Target, the LexA repressor from Acidobacteriota: MKLTRKQRELLDCVSFLLEKNGHYPTLKEIADCMGLKSVSTVHEHIKKLNEKGVDVFSVASRDEPETKMVSIPLFGYVTAGEPVTVYEFEENVEVPASIVTTPMKTYALKIRGDSMIDEHICDGDIVIVEKRDTAYNGDIVIALVDGHETTVKKFRKRGKKVELIPANKEMKPMVFDENRVRIQGVVIGVVRKY

Starting design, a 93-residue minibinder: MRRRLYYMLSQLELMQIRASYIANVLKERGDDSSRARQLLKEVRDFWALLMGIVSKGVKPSDEDLEELEEVVEDLREEFIEVVKEYAELRRRQ

Backbone model:
Amino acid sequence: MKLTRKQRELLDCVSFLLEKNGHYPTLKEIADCMGLKSVSTVHEHIKKLNEKGVDVFSVASRDEPETKMVSIPLFGYVTAGEPVTVYEFEENVEVPASIVTTPMKTYALKIRGDSMIDEHICDGDIVIVEKRDTAYNGDIVIALVDGHETTVKKFRKRGKKVELIPANKEMKPMVFDENRVRIQGVVIGVVRKY
Amino acid sequence: MRRRLYYMLSQLELMQIRASYIANVLKERGDDSSRARQLLKEVRDFWALLMGIVSKGVKPSDEDLEELEEVVEDLREEFIEVVKEYAELRRRQ
Repeated sequence: MKLTRKQRELLDCVSFLLEKNGHYPTLKEIADCMGLKSVSTVHEHIKKLNEKGVDVFSVASRDEPETKMVSIPLFGYVTAGEPVTVYEFEENVEVPASIVTTPMKTYALKIRGDSMIDEHICDGDIVIVEKRDTAYNGDIVIALVDGHETTVKKFRKRGKKVELIPANKEMKPMVFDENRVRIQGVVIGVVRKY
Repeated sequence: MRRRLYYMLSQLELMQIRASYIANVLKERGDDSSRARQLLKEVRDFWALLMGIVSKGVKPSDEDLEELEEVVEDLREEFIEVVKEYAELRRRQ
């Protein structure tokens, strides 16, 4: 398939925005990425791609929300103090669409063991995580400390220091240089079956 | 050196999430999801390799890091093709 330069630029922008934002872009977002002032120009390019048999997106109409549930990948499990273990097989968790802002950046992990019970997270819980490299103060994060110790704690950054704050108020915050802590994502929900 | 490995891990994690989402949507529509699922497997395998390097404190040479980054770029190129194929299939409905 031969594509014009503008058609290739449009596809590159779509791929970039999908990767960056975790959902299919709007026409306005594509126009901004391409440096165009008018969404009608983007629509024209998409129309020409359609005529060539290339259908980049169904971006034309608002979708009704998929049912009230969305399927989120269950990547594997985590035991505190160890890196995340990813399953060999595909598994999913159905969660309410109302709690998932960005499905293409959201995943789930199963908690193994009771080592996070002081964080009110028990064995068998499934945590719903939004993938992020940074966090705001007050977020509950999944963090990797020193490349090997996974923990779930409230996040606070003070200058070059990162504080990982336990839910148990009688415990002191743990303080690390920022370069020792990798944010893996922000916990946006917990699913527990009794 | 850790920054380069962490950046690669982040790219792979996002690809995993997105490829899984695409595969799920295609499967629910009755469309062929095999390319997305093959990419997902390859991304998971490479993610596990990089996590092993990070968790054991191994320090790859700059040459090794360049080779690892080339694999990530190859996976990213395949992901773009998966997205193109997904968009094409979705439009037909």

The site on LexA spans strands, loops and nearby helices. Binder helix 1 lies across the target's nonpolar Pro73, Phe75 and Met104 and its basic Lys131 and Arg182. Helix 2 meets LexA Pro83, Val86 and the Gly147 loop, while helix 3 reaches the target's N-terminal region. All structures here are modeled, and every effect on binding is a prediction, not a measurement.

Each mutant is made from, and compared with, the incumbent, the best design so far. Residues belong to the binder unless assigned to LexA or the target.

## Mutant 1

With Tyr6 to Asp and Glu13 to Tyr, predicted affinity falls sharply. In the incumbent, Tyr6 rests against LexA Arg182, and Glu13 forms salt bridges with LexA Lys131 and Arg182. The mutant cannot be placed reliably, but losing both a ring contact and a charge pairing is a plausible cause.

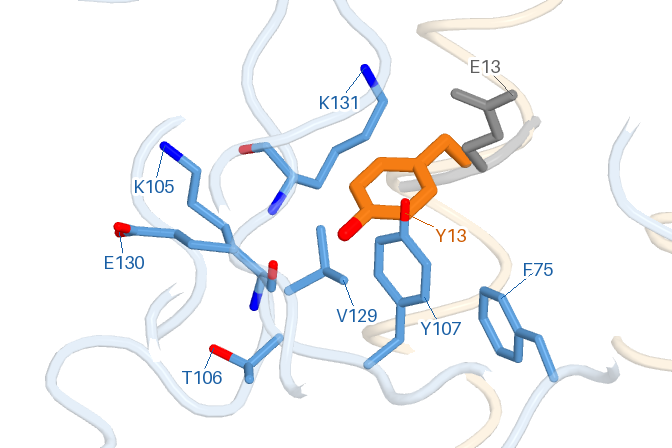
Glu13 to Tyr, overlaid on the incumbent's pose near LexA Tyr107 and Lys131, with the old side chain gray, the new one orange and target residues blue. Only one of the repeated predictions is pictured each time, with dashes for its possible hydrogen bonds; the text follows the consensus of the predictions, so the two can differ.

## Mutant 2

Glu13 to Trp, Ile17 to Met and Arg44 to Lys give much lower predicted affinity. No dependable binding geometry emerges. Tryptophan cannot keep the Glu13 salt bridges, and the other replacements may disturb Ile17's fit among LexA Phe75, Met104 and Tyr107, and Arg44's hydrogen bond to the backbone of LexA Glu88.

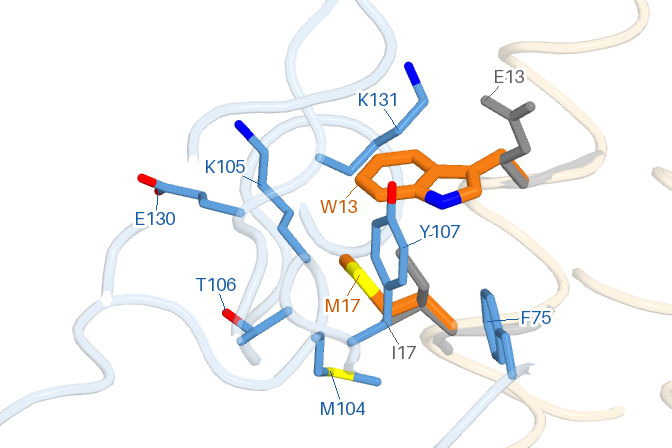
Ile17 to Met and Glu13 to Trp, overlaid on the incumbent's pose beside LexA Phe75, Tyr107 and Lys131.

## Mutant 3

Arg44 to Glu comes with Arg90 to His, and predicted affinity falls steeply. Arg44 lies against LexA Val86, and Arg90 against LexA Ser58. The mutant's position is uncertain, though a carboxylate near the target's Glu88 and Glu90 could be repelled. The starting design remains the incumbent.

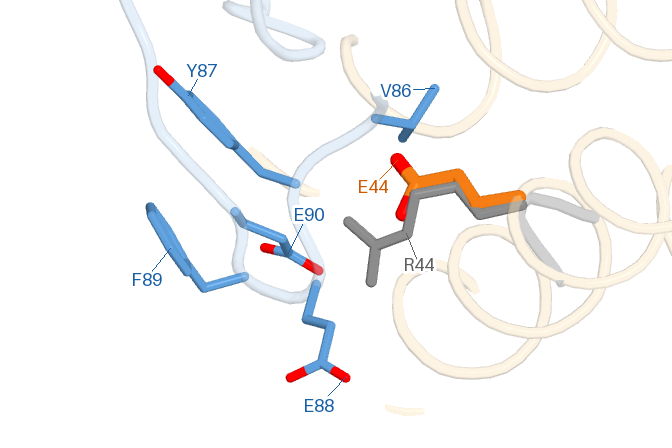
Arg44 to Glu, overlaid on the incumbent's pose near LexA Val86, Glu88 and Glu90.

## Mutant 4

After Tyr6 to Trp and Ser20 to Ala, predicted affinity rises. The larger indole keeps the contact with LexA Arg182 and extends to the target's Asn179 and Val181. Ala20 retains LexA Pro73 and adds LexA Phe75, nonpolar neighbors that probably suit a methyl better than a hydroxyl. The binder shifts, and Arg18 loses its hydrogen bonds to the target backbone. Either replacement could drive the gain, and both carry forward.

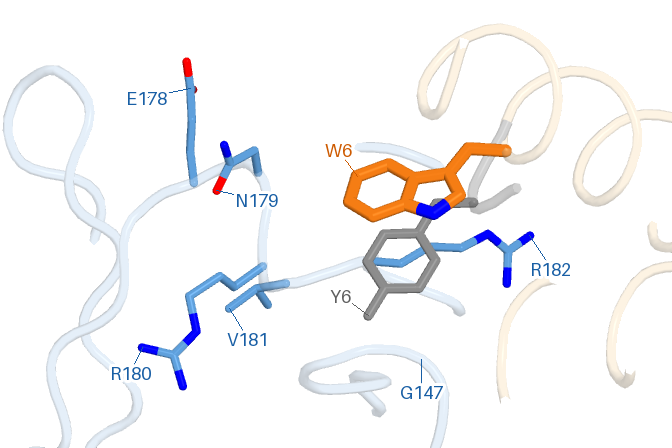
Tyr6 to Trp beside LexA Asn179, Val181 and Arg182.

## Mutant 5

Asn24 to Ile and Glu28 to Gln yield higher predicted affinity. Ile24 trades a hydrogen bond to LexA Asn92 for broader packing against the target's Pro73, Phe89 and Asn92. Glu28 sits near the like-charged LexA Glu94, whereas neutral Gln28 hydrogen bonds to LexA Ser71. Better burial and less repulsion may both contribute, and this mutant becomes the incumbent.

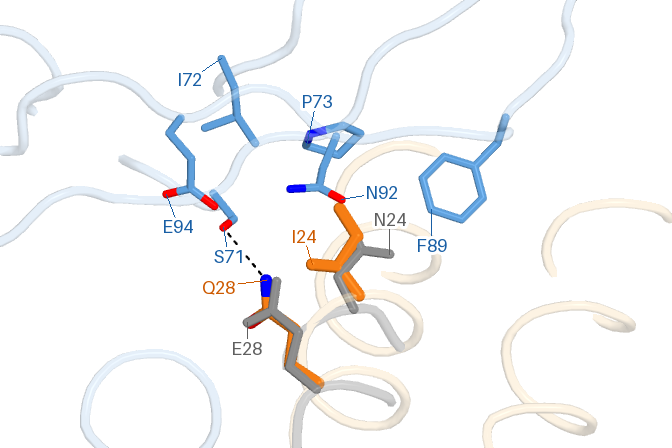
Asn24 to Ile and Glu28 to Gln with LexA Ser71, Pro73, Phe89, Asn92 and Glu94.

## Mutant 6

Arg29 to Tyr and Ser55 to Arg leave predicted affinity about unchanged. Position 29 has no lasting contact with either side chain. Ser55 only grazes LexA Gly147 and His148, while arginine lies against LexA Pro83 and His148, without evident net benefit. The incumbent stays.

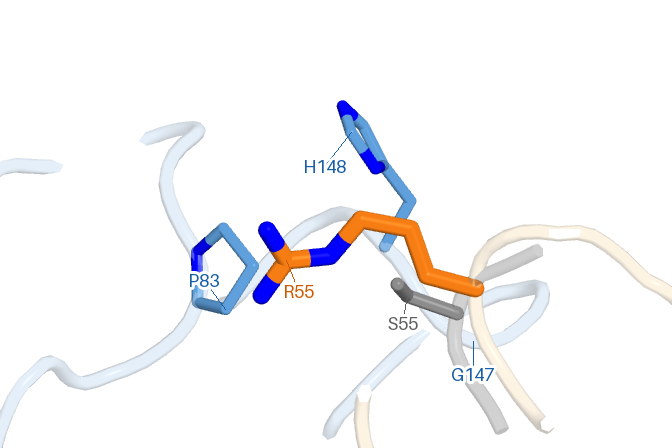
Ser55 to Arg near LexA Pro83, Gly147 and His148.

## Mutant 7

When Leu40 to Ile, Met51 to Asn and Ser55 to Arg are combined, predicted affinity rises. Position 40 stays against LexA Phe89. Asn51 gives up methionine's contact with LexA Pro83 and hydrogen bonds to the backbone of LexA Gly147, while Arg55 touches both of those residues. As the binder shifts, Glu13 gains a hydrogen bond to LexA Gln184. Arg55 brings no gain in the previous pairing, so the benefit probably involves its new companions. All three replacements carry forward.

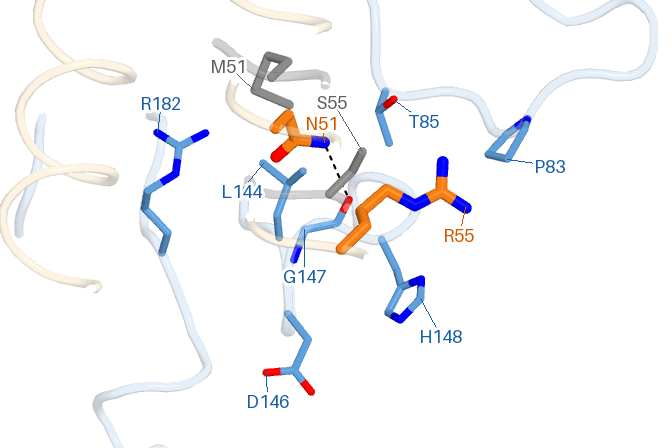
Ser55 to Arg and Met51 to Asn around LexA Pro83 and Gly147.

## Mutant 8

For Glu13 to Ser with Ile80 to Trp, predicted affinity is far lower. Serine is too short and lacks the charge to reproduce Glu13's links to LexA Lys131, Arg182 and Gln184. Ile80 only brushes LexA Lys20, but tryptophan's bulk could also matter. Without a reliable modeled complex, both explanations are tentative.

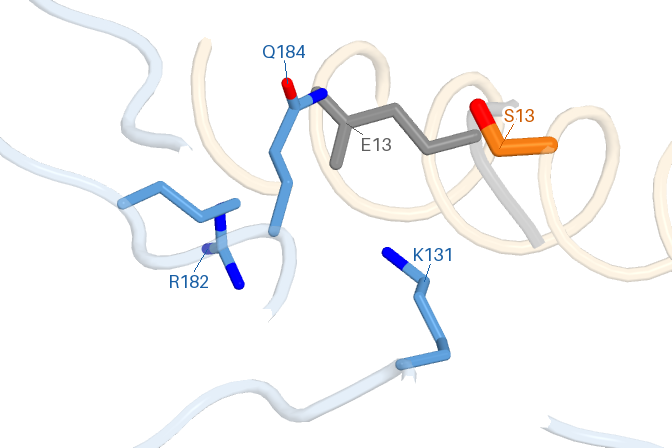
Glu13 to Ser with LexA Lys131, Arg182 and Gln184.

## Mutant 9

Glu13 to Tyr is paired with Arg18 to His, and predicted affinity falls heavily. The binder has no trustworthy placement. Tyrosine removes the charge facing the target's basic pair, and histidine may not match Arg18's reach toward LexA Glu19 and Met104.

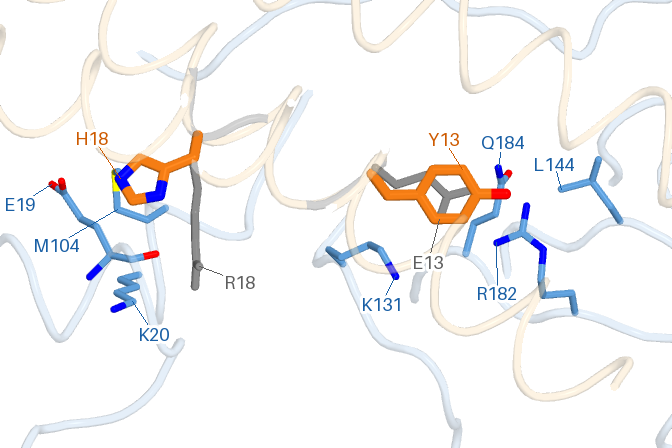
Arg18 to His and Glu13 to Tyr, overlaid on the incumbent's pose near LexA Glu19, Met104, Lys131 and Arg182.

## Mutant 10

Trp6 to Tyr and Ala20 to Ser restore two starting residues, and predicted affinity is much lower. Trp6 covers LexA Asn179 through Arg182. Tyrosine packs only against that arginine, though it hydrogen bonds to the backbone of LexA Asn179. Ser20 brings a hydroxyl beside LexA Pro73 and Phe75 and lacks alanine's contact with LexA Phe89. This supports the Trp6 and Ala20 pair without separating their effects.

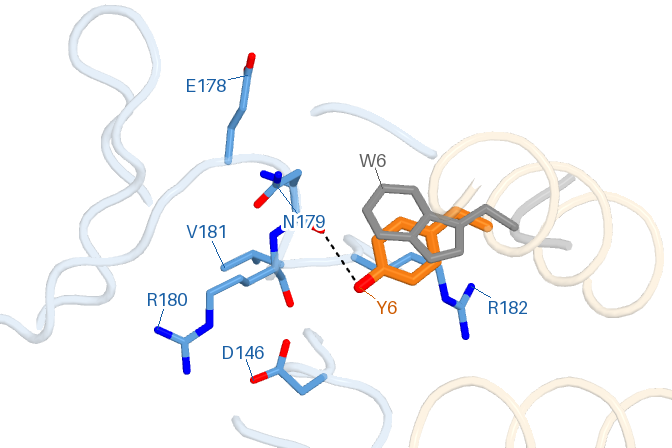
Trp6 to Tyr beside LexA Asn179, Arg180, Val181 and Arg182.

## Mutant 11

With Arg37 to Ala and Ile40 to Met, predicted affinity falls. Alanine loses the salt bridge to LexA Glu91, and methionine does not hold isoleucine's contact with LexA Phe89. Ala20 and Ile24 also leave that ring as the binder moves, suggesting a cost to packing on both helices.

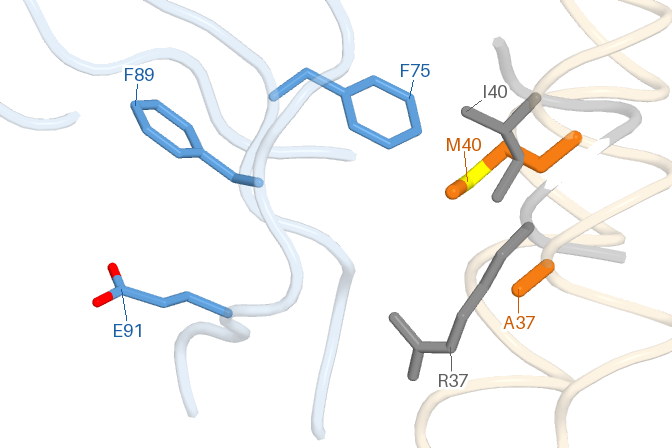
Ile40 to Met and Arg37 to Ala near LexA Phe75, Phe89 and Glu91.

## Mutant 12

Leu9 to Met and Arg18 to Met result in far lower predicted affinity. Met9 touches LexA Arg182, as leucine does. Met18 keeps LexA Met104 but loses LexA Glu19, an acid that probably favors arginine's charge. In the shifted complex, Ile24 also parts from LexA Phe89 and Glu91, which may add to the loss.

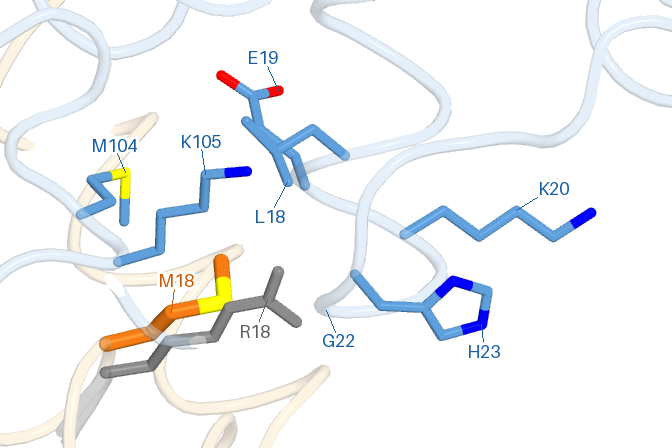
Arg18 to Met near LexA Glu19 and Met104.

## Mutant 13

Glu13 to Ser joins Ile24 to Lys, and predicted affinity falls sharply. The model settles on no credible arrangement. Besides removing the Glu13 salt bridges, the mutant puts a charge where isoleucine meets LexA Pro73 and Phe89, likely a poor match.

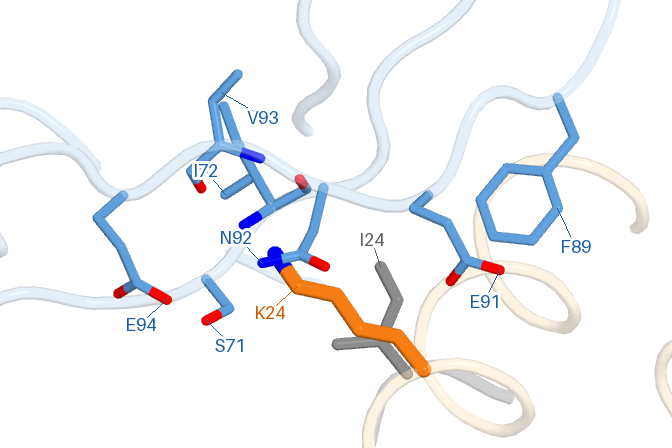
Ile24 to Lys, overlaid on the incumbent's pose beside LexA Phe89, Glu91 and Asn92.

## Mutant 14

Arg18 to Met and Arg90 to Met give lower predicted affinity. Position 18 again loses LexA Glu19, and position 90 loses its salt bridge to LexA Asp12. The decline is smaller than in mutant 12, hinting that Met9 carries its own cost there, although its contacts do not show why.

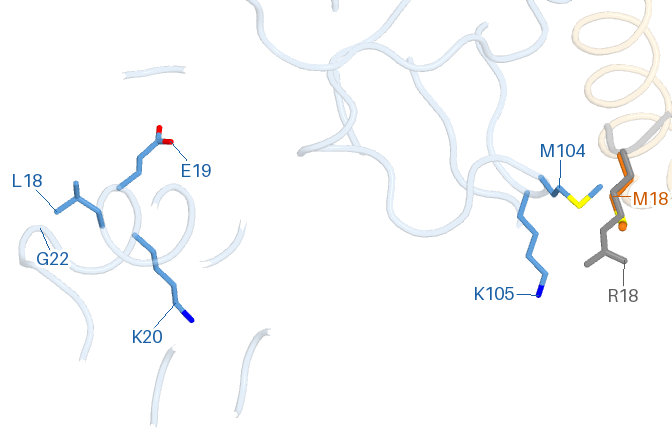
Arg18 to Met with LexA Glu19, Met104 and Lys105.

## Mutant 15

Following Arg18 to Gln, Phe79 to Ile and Ile80 to Val, predicted affinity is lower. Glutamine keeps LexA Met104 but not LexA Glu19, and Val80 loses a faint contact with LexA Lys20. Position 79 has no stable target contact before or after, so any effect there is probably indirect.

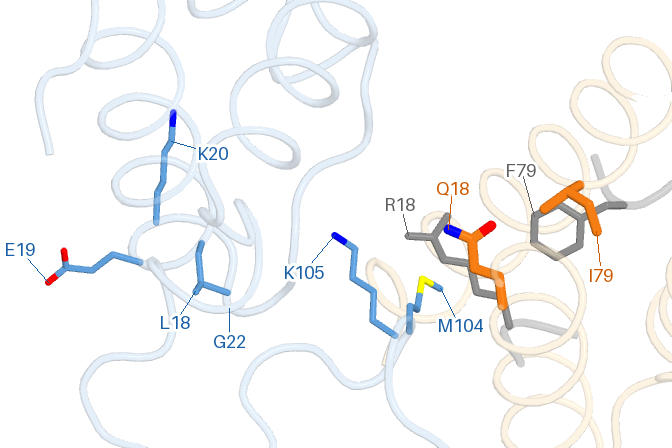
Arg18 to Gln and Phe79 to Ile, shown with LexA Glu19, Lys20 and Met104.

## The resulting design

The best design is mutant 7, with predicted affinity far higher than at the start. It carries Tyr6 to Trp, Ser20 to Ala, Asn24 to Ile, Glu28 to Gln, Leu40 to Ile, Met51 to Asn and Ser55 to Arg.

Final sequence: MRRRLWYMLSQLELMQIRAAYIAIVLKQRGDDSSRARQLIKEVRDFWALLNGIVRKGVKPSDEDLEELEEVVEDLREEFIEVVKEYAELRRRQ

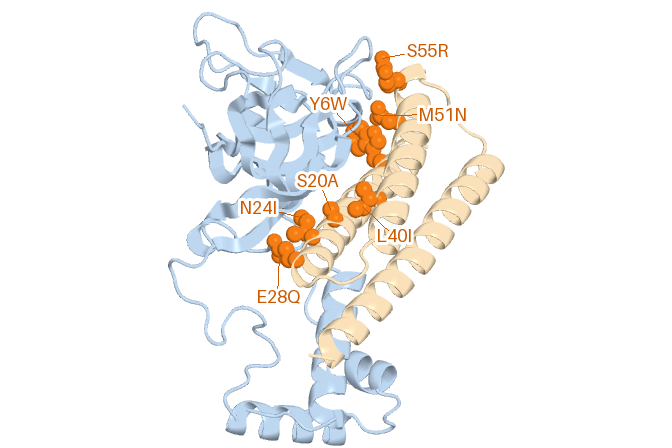
The final complex, with LexA pale blue, the binder pale orange and side chains that differ from the start as orange spheres.

The predictions favor glutamate at position 13, facing LexA Lys131, Arg182 and Gln184. Every mutant lacking it has far lower predicted affinity, although each also carries other replacements. They also favor a broad aromatic side chain, tryptophan, at position 6, and nonpolar Ala20, Ile24 and Ile40 around the target's Pro73 and Phe89.

Around that packing, the preferred design has neutral hydrogen-bonding amides at positions 28 and 51, and arginines at 18, 37, 44 and 90 facing LexA Glu19, Glu91, Glu88 and Asp12, respectively. Because replacements are only tested in combination, these preferences are inferences. On that basis, the predictions argue against removing the charge at 13, stripping those arginines, placing acids near the target's glutamates, or putting polar side chains at 20 and 24.